Changes to a helical minibinder against flagellar protein FliT

A lone tryptophan sat beside a tyrosine in the binding site on FliT, a flagellar protein from Piscirickettsiaceae. The site ran along several helices, with leucines and phenylalanines bordered by polar and charged side chains.

Target sequence: MPSLALTKITLLSESKNLLTAIESESWQEYVALNSMFQQHLSEAIEEYKHALDDTLKELARDNDQIQELVKCKQQSLLEESKADFKRLKQLKAYVTPAE

Starting binder, 94 residues: MSKKEEREESLKEYAEVFEDAKKLFEGELAKEFIELLKDQLKIMEKFDKVQDDPDMSLEDNWKAVEDLLEDIQDFSKKFKKVLKELIEEIEEEA

The predicted pose of the binder on its target:
């Protein structure tokens, strides 16, 4: 088992790598990194318990950042879908003149 | 305008998209397109539940974000495919 100090550094570094993966739209990398991160986080919480409290607060802030980025991307996809449908309506009206 | 109000306004506009789609398109592709739009709204609802759940652990939050990302990717792939097929069908009518 790594030391508490090394565990904190590892978790915080992995959290930043997850944030970077979201920022660069590397979804497959996010999934692979998150699988490893979840295992490390679970093991660390079991071993060190309350000694990680401050680190967990920092990880929670990183998670909040990730959630906001994902939400912005989802809302952008919503807007693209509406724009695509508008173009589809215009195309259909052009090819069906009875409308 | 708050984030919640912006989201509610987007949902109203999306409901108009549903009604227009029902009027303009028929057949299996049109049904599939409408179902995809409904799936997008369900993804928004899942996101709201994750953000609003005070009992969710940090570990659960990280997993929920991953699940949301998978849903978003699945939707994006299916939507691009269905949209392309609808465009081709319309162009064949011309």
């Amino acid at each position: 088992m790594p030391s508490l100090a090394l565990t904190k550094i590892t978790l915080l570094s992995e959290s930043k790598n997850l944030l970077t993966a979201i920022e660069s739209e590397s979804w497959q990398e996010y999934v692979a990194l998150n699988s490893m991160f979840q295992q490390h986080l679970s093991e660390a919480i079991e071993e060190y318990k309350h000694a990680l409290d401050d680190t967990l607060k920092e990880l929670a802030r990183d998670n909040d950042q990730i959630q906001e980025l994902v939400k912005c991307k989802q809302q952008s996809l919503l807007e693209e879908s509406k724009a695509d449908f508008k173009r589809l309506k215009q195309l259909k009206a052009y090819v069906t003149p009875a409308e | 305008m708050s984030k919640k109000e912006e989201r509610e306004e987007s949902l109203k506009e999306y409901a108009e998209v549903f009604e227009d789609a029902k009027k303009l398109f028929e057949g299996e592709l049109a049904k599939e397109f409408i179902e995809l739009l409904k799936d997008q709204l369900k993804i928004m609802e899942k996101f709201d539940k994750v953000q609003d759940d005070p009992d969710m652990s940090l570990e659960d939050n990280w997993k929920a974000v991953e699940d949301l990302l998978e849903d978003i990717q699945d939707f994006s792939k299916k939507f691009k495919k269905v949209l392309k097929e609808l465009i081709e069908e319309i162009e064949e009518e011309a």

Every structure here was predicted, and each verdict on binding was computed from those models rather than measured. The binder's third helix ran the length of the site, while its first two helices mainly met the target between Gln67 and Lys89. Each step changed the parent, meaning the best design so far.

1. R7W with F25E probably impaired binding, as modelled. In the binder's first helix, Trp7 replaced an arginine that had sat near the like charge of target Lys71, and it lay against Lys71, Gln74 and Gln75. In the following loop, Phe25 had covered target Leu88 and Lys92, whereas Glu25 made only a salt bridge to Lys92. Uncovering the leucine may have cost more than the tryptophan added, although the changes were not separated. The parent stood.

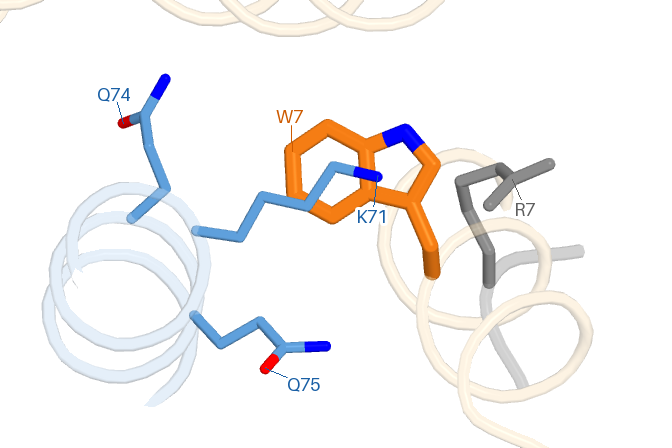
R7W beside target Lys71, Gln74 and Gln75, with the old side chain gray, the new one orange and target residues blue. In every panel, a dashed line is a polar contact in that particular model; the description keeps to bonds found in a majority of the models.

2. N61G with I90P vs. the parent: predicted weaker. Both lay in the binder's third helix, where position 61 only grazed target Asn63 and Gln67 before and after. Ile90 had nestled among target Leu88, Leu91, Lys92 and Val95, but Pro90 held no lasting contact. Proline cannot donate a backbone hydrogen bond and glycine favors flexibility, so a less stable helix may have compounded the lost packing. Neither was kept.

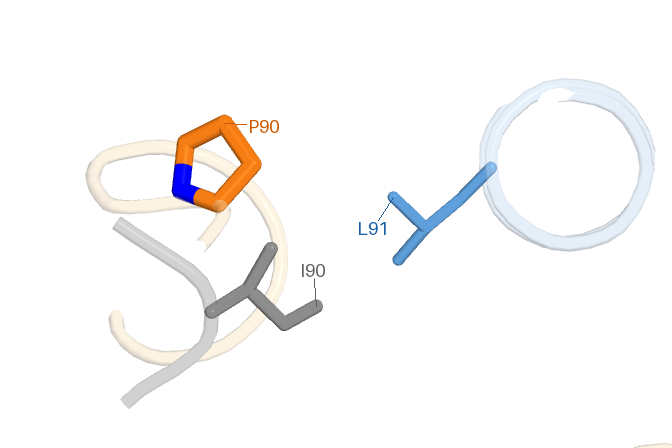
I90P near target Leu91, with the old binder laid onto the new pose.

3. N61L and W62L on the binder: predicted binding flat vs. the parent. Trp62 had reached into a pocket formed by target Ser15, Leu18, Phe37, Asn63 and Ile66. The smaller Leu62 met Phe37 and Gln38, while binder Leu61 stayed peripheral. Binder Leu58 left target Ala60 but picked up Leu41 and Asn63, which perhaps compensated. The tryptophan appeared replaceable, but the parent was retained.

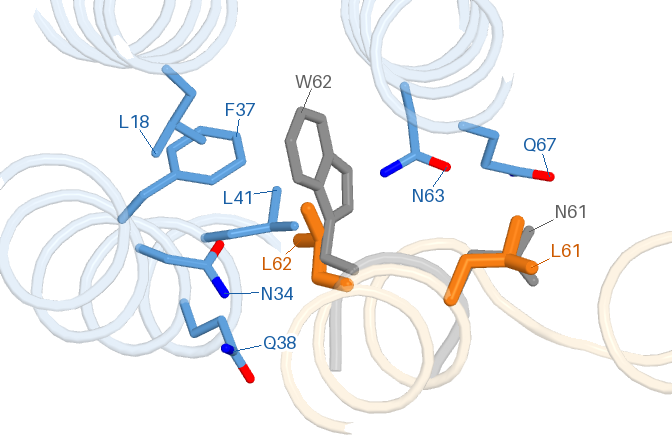
W62L and N61L among target Leu18, Asn34, Phe37, Gln38, Leu41, Asn63 and Gln67.

4. Y14E, L58Y and Q73F together probably weakened binding in the model. Binder Glu14 still touched target Leu78, though it placed a charge where a ring had been. Near the start of the third helix, Tyr58 traded target Leu56 for Leu41 and hydrogen-bonded to the backbone of Leu59 and Ala60, while binder Glu59 lost target Leu41 and Ile45. Binder Phe73 met target Trp27, as the glutamine had. Charge at 14 or bulk at 58 could have been responsible, but nothing was isolated, and all three were dropped.

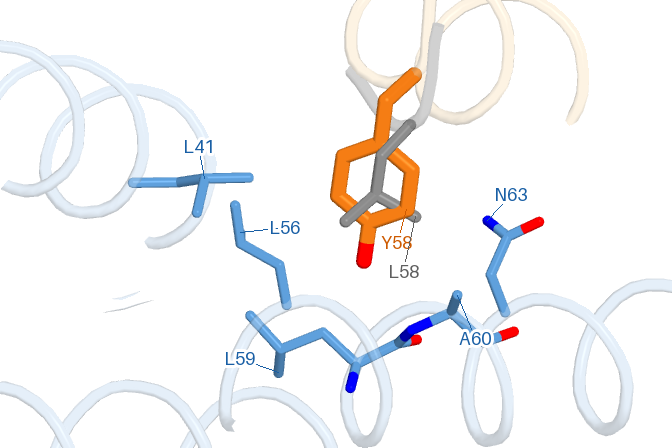
L58Y among target Leu41, Leu56, Leu59, Ala60 and Asn63.

5. F47Q with Q73I vs. the parent: computed as equivalent. In the binder's second helix, Phe47 had rested on target Gln67, Val70 and Lys71, which Gln47 hardly reached. Binder Ile73 stayed against target Trp27. Either both changes mattered little, or a more hydrophobic partner for the tryptophan offset the missing ring. The parent remained.

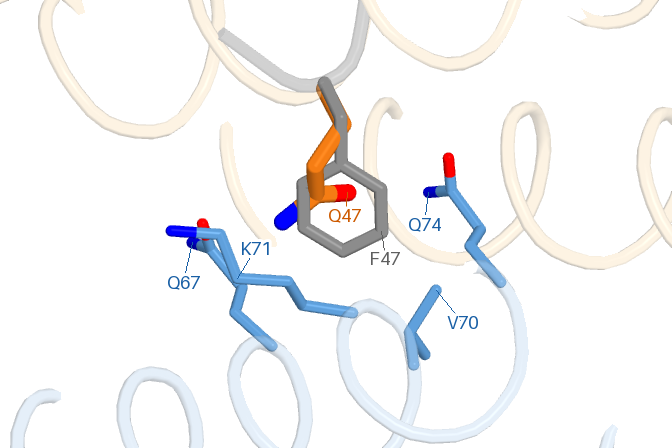
F47Q beside target Gln67, Val70, Lys71 and Gln74.

6. E13L and S76N on the binder: predicted binding down vs. the parent. In the first helix, Leu13 replaced a salt bridge to target Lys82 with simple packing. In the third, Asn76 touched target Leu77 as the serine had. Binder Met44 and Phe75 came away from target Leu78 and Leu77, respectively. Position 13 may have preferred a polar side chain beside that charged surface, or asparagine may have suited the helix poorly. Both were discarded.

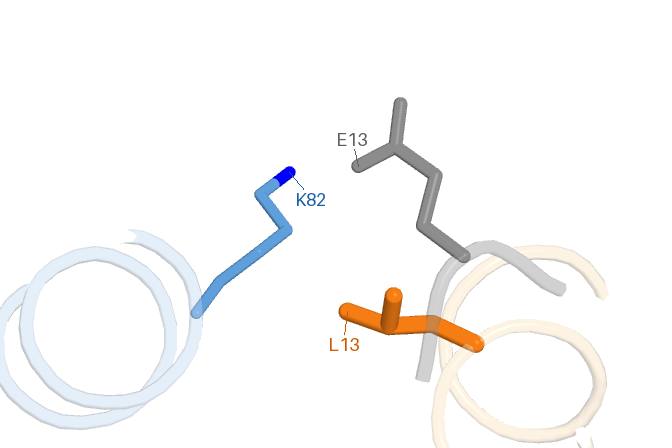
E13L next to target Lys82.

7. Y14L, Q40Y and E93Y were predicted to impair binding. Binder Leu14 remained on target Leu78, as did Tyr40 in the second helix, which also met target Gln74 and hydrogen-bonded to its backbone. Binder Met44 lost Leu78. Near the binder's end, Tyr93 gave up a salt bridge with target Lys92 and leaned on Thr96. Rearranged packing around Leu78 and the lost charge pair were both plausible causes. The parent was kept.

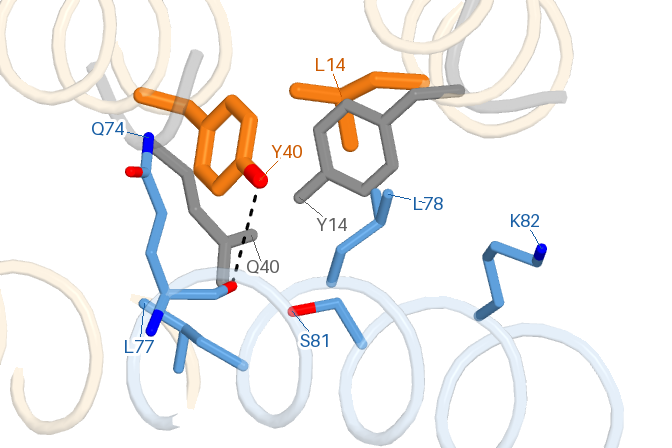
Q40Y and Y14L with target Gln74, Leu77, Leu78, Ser81 and Lys82.

8. L86W vs. the parent: weaker in the prediction. In the binder's third helix, Leu86 had touched target Leu88, and Trp86 reached both Leu88 and Phe85. However, binder Phe25 and Ile90 both lost Leu88. This single change suggested that the large indole displaced neighbors that were already packing well, so the leucine stayed.

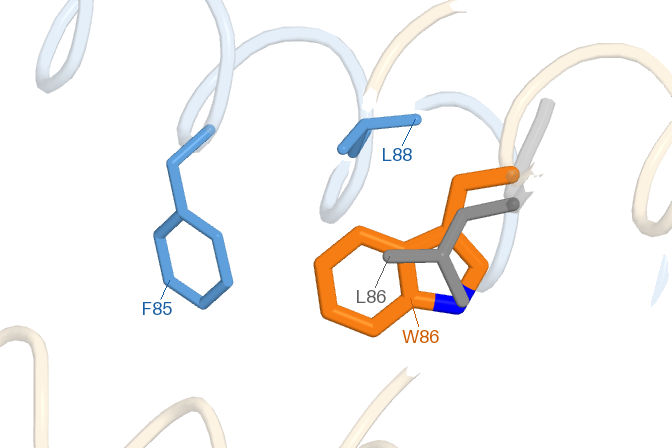
L86W against target Phe85 and Leu88.

9. Q40K and L58Q on the binder: computed binding down vs. the parent. Lys40 lost the glutamine's contact with target Leu78 and merely brushed Gln74. Binder Gln58 kept target Leu56 and Ala60 and hydrogen-bonded to the Leu56 backbone, but let go of Leu59. As in step 4, new hydrogen bonding at 58 came with a poorer result, consistent with that hydrophobic patch preferring leucine. Neither change went forward.

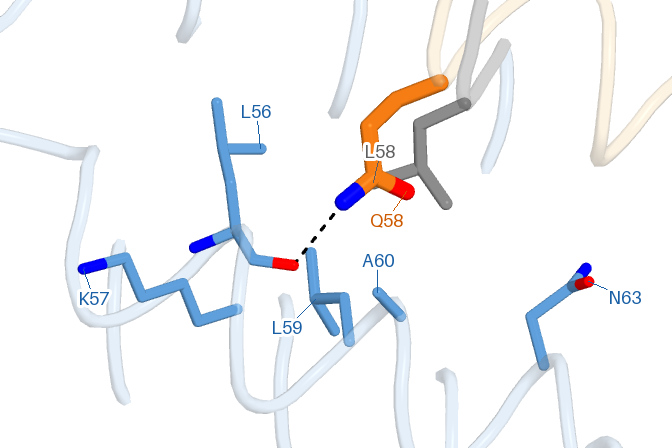
L58Q near target Leu56, Lys57, Leu59, Ala60 and Asn63.

10. Q73M probably improved binding, according to the model. Midway along the binder's third helix, Met73 lay against target Trp27, as Gln73 had. Elsewhere, binder Glu59 gained a hydrogen bond to target Ser42, and binder Phe75 left target Leu77. A flexible, nonpolar thioether likely suited the indole better than an amide did. Phenylalanine and isoleucine had been tried here only alongside other changes, so their own effects were unknown. The Met73 design became the parent.

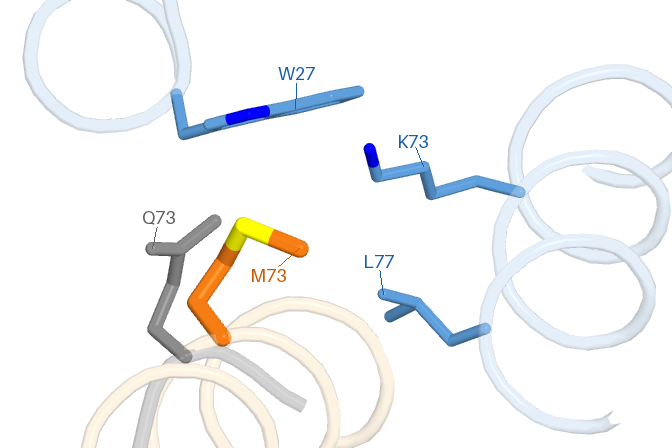
Q73M with target Trp27, Lys73 and Leu77.

11. W62F with I87E vs. the parent: predicted stronger. Binder Phe62 kept target Leu18, Phe37, Asn63 and Ile66, added Leu59 and made a backbone hydrogen bond with Tyr30. Nearby, binder Val65 gained target Tyr30 and Ile66. Farther along the helix, position 87 moved from target Leu91 to Leu88. The smaller ring may have let the helix settle closer while still filling the pocket, though the credit could not be divided. Both changes were carried forward.

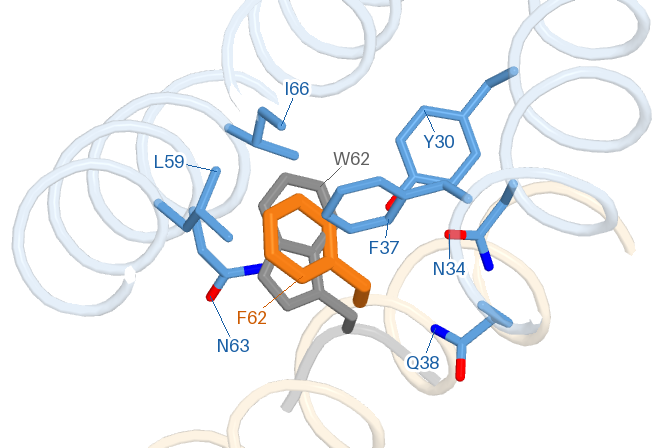
W62F among target Tyr30, Asn34, Phe37, Gln38, Leu59, Asn63 and Ile66.

12. N61L, F62L and E66F on the binder: predicted binding far down vs. the parent. Leu61 remained at the margin, and Leu62 held only target Asn63 from the former pocket. Binder Glu66 had rested on target Tyr30 and Val31 and hydrogen-bonded to Asn34. Phe66 lost that bond and met Leu18, Tyr30, Asn34 and Ile66, taking over some of the partners of binder Phe62. The same two leucines had been neutral in step 3, which cast suspicion on E66F, but that earlier parent had no Phe62 to lose. All three were rejected.

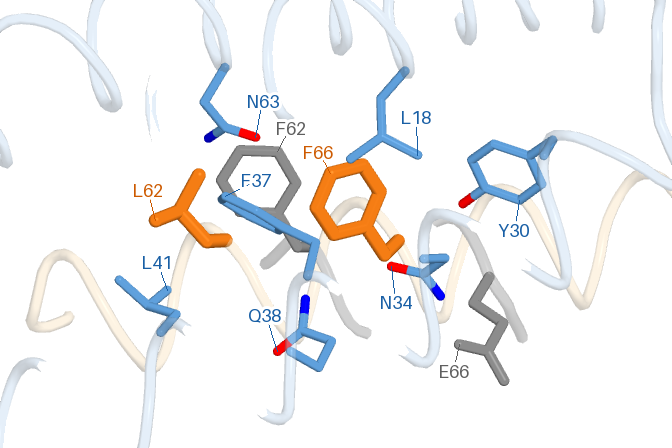
F62L and E66F with target Leu18, Tyr30, Asn34, Phe37, Gln38, Leu41 and Asn63.

13. F33A with D48W probably strengthened binding, as computed. In the binder's second helix, Phe33 had touched target Phe85 and Leu88, and Asp48 had skimmed target Lys71. Neither replacement made a persistent contact, so direct interactions did not explain the gain. The first helix may have shifted: binder Glu6 formed a salt bridge with target Lys71, binder Arg7 no longer sat near that lysine, and binder Leu24 reached target Leu88. Both changes entered the parent.

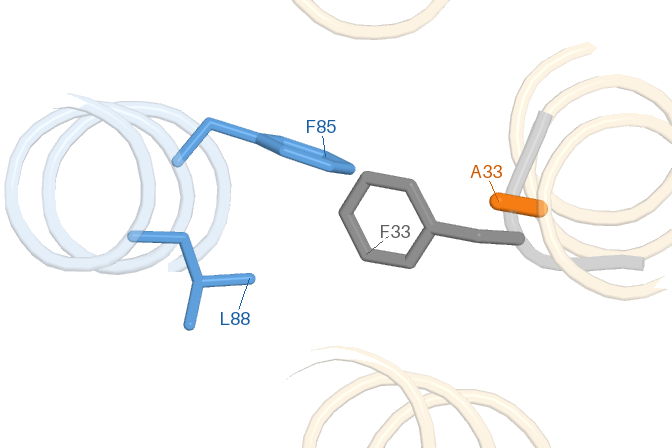
F33A beside target Phe85 and Leu88.

14. E13Q, L24E and S76Y vs. the parent: modelled as stronger. Binder Glu13 had paired with target Lys82 but also sat near the negative Glu79, whereas neutral Gln13 hydrogen-bonded to Glu79. At the end of the first helix, Glu24 lost target Leu88, kept Lys89 and made a backbone hydrogen bond with Lys92. Binder Ser76 had scarcely reached target Leu77 in this parent, but Tyr76 lay on Leu77 and Glu80 and hydrogen-bonded to the latter. Better charge matching and a longer reach could both have helped. All three were adopted.

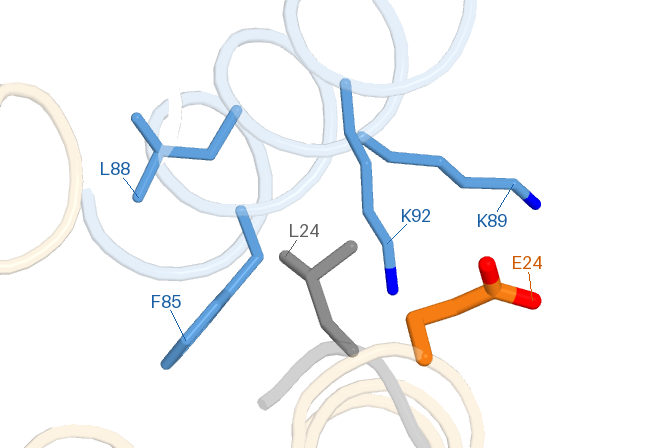
L24E with target Phe85, Leu88, Lys89 and Lys92.

15. Y14S and E66D on the binder: expected binding down vs. the parent. Ser14 still touched target Leu78, though with much less side chain to offer. Binder Asp66 kept target Val31 but lost Tyr30 and the hydrogen bond to Asn34. Aspartate has glutamate's charge but is one carbon shorter, so reach may have mattered at 66, as may the ring at 14. The parent was unchanged.

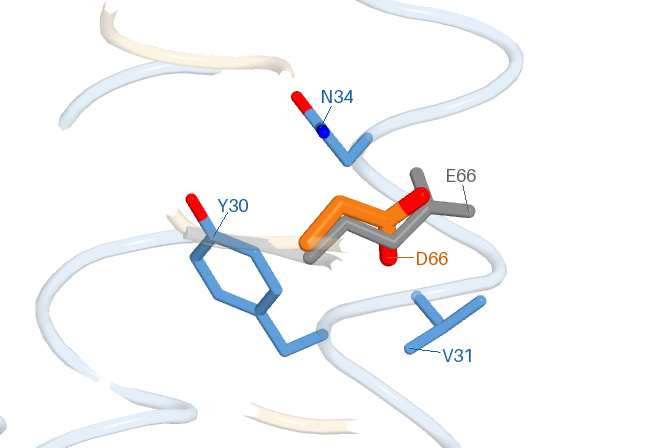
E66D near target Tyr30, Val31 and Asn34.

16. Y14F with Q51R probably made no difference to predicted binding. Binder Phe14 covered target Leu78 as the tyrosine had, suggesting that the ring mattered more than its hydroxyl. In the second helix, Arg51 made only glancing contact with target Gln67 and Lys71, little more than the glutamine had. Neither was retained.

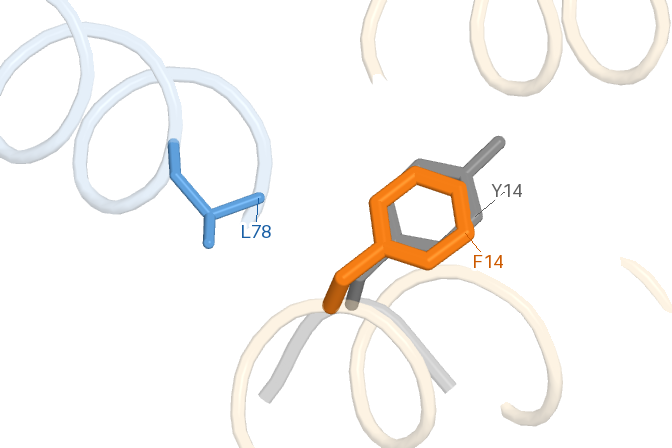
Y14F against target Leu78.

The best design came from step 14 and carried E13Q, L24E, F33A, D48W, W62F, Q73M, S76Y and I87E. It was predicted to bind far better than the start, with a confidently modelled interface.

Final sequence: MSKKEEREESLKQYAEVFEDAKKEFEGELAKEAIELLKDQLKIMEKFWKVQDDPDMSLEDNFKAVEDLLEDIMDFYKKFKKVLKELEEEIEEEA

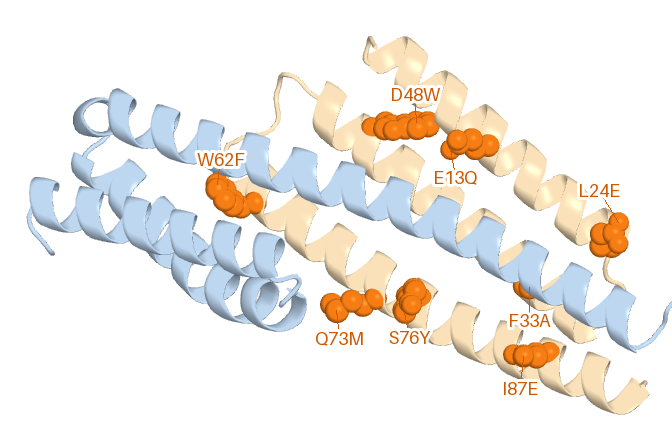
The whole final complex, with the target pale blue, the binder pale orange and the side chains that differ from the start as orange spheres.

The predictions favored a long hydrophobic stripe on the binder's third helix. Leu58 lay on target Leu56 and Leu59, Phe62 filled the pocket by target Phe37, and Leu69 and Met73 met target Trp27. Farther along, binder Leu86 and Ile90 covered target Leu88. The rest of the binder contributed a ring at 14 over target Leu78, and Phe25 over target Phe85 and Leu88. Among the retained changes, only Met73 was shown to help on its own.

Along the edges, the models favored polar groups with suitable reach and charge: binder Glu66 for target Asn34, Tyr76 for target Glu80, Gln13 for target Glu79, and Glu24 and Glu87 near target Lys89 and Arg87. They disfavored tryptophan at binder position 86. Less certainly, because the changes came in groups, they argued against proline or glycine in the third helix, replacing Leu58, Glu66 or Gln40, and removing the rings at 14 and 25.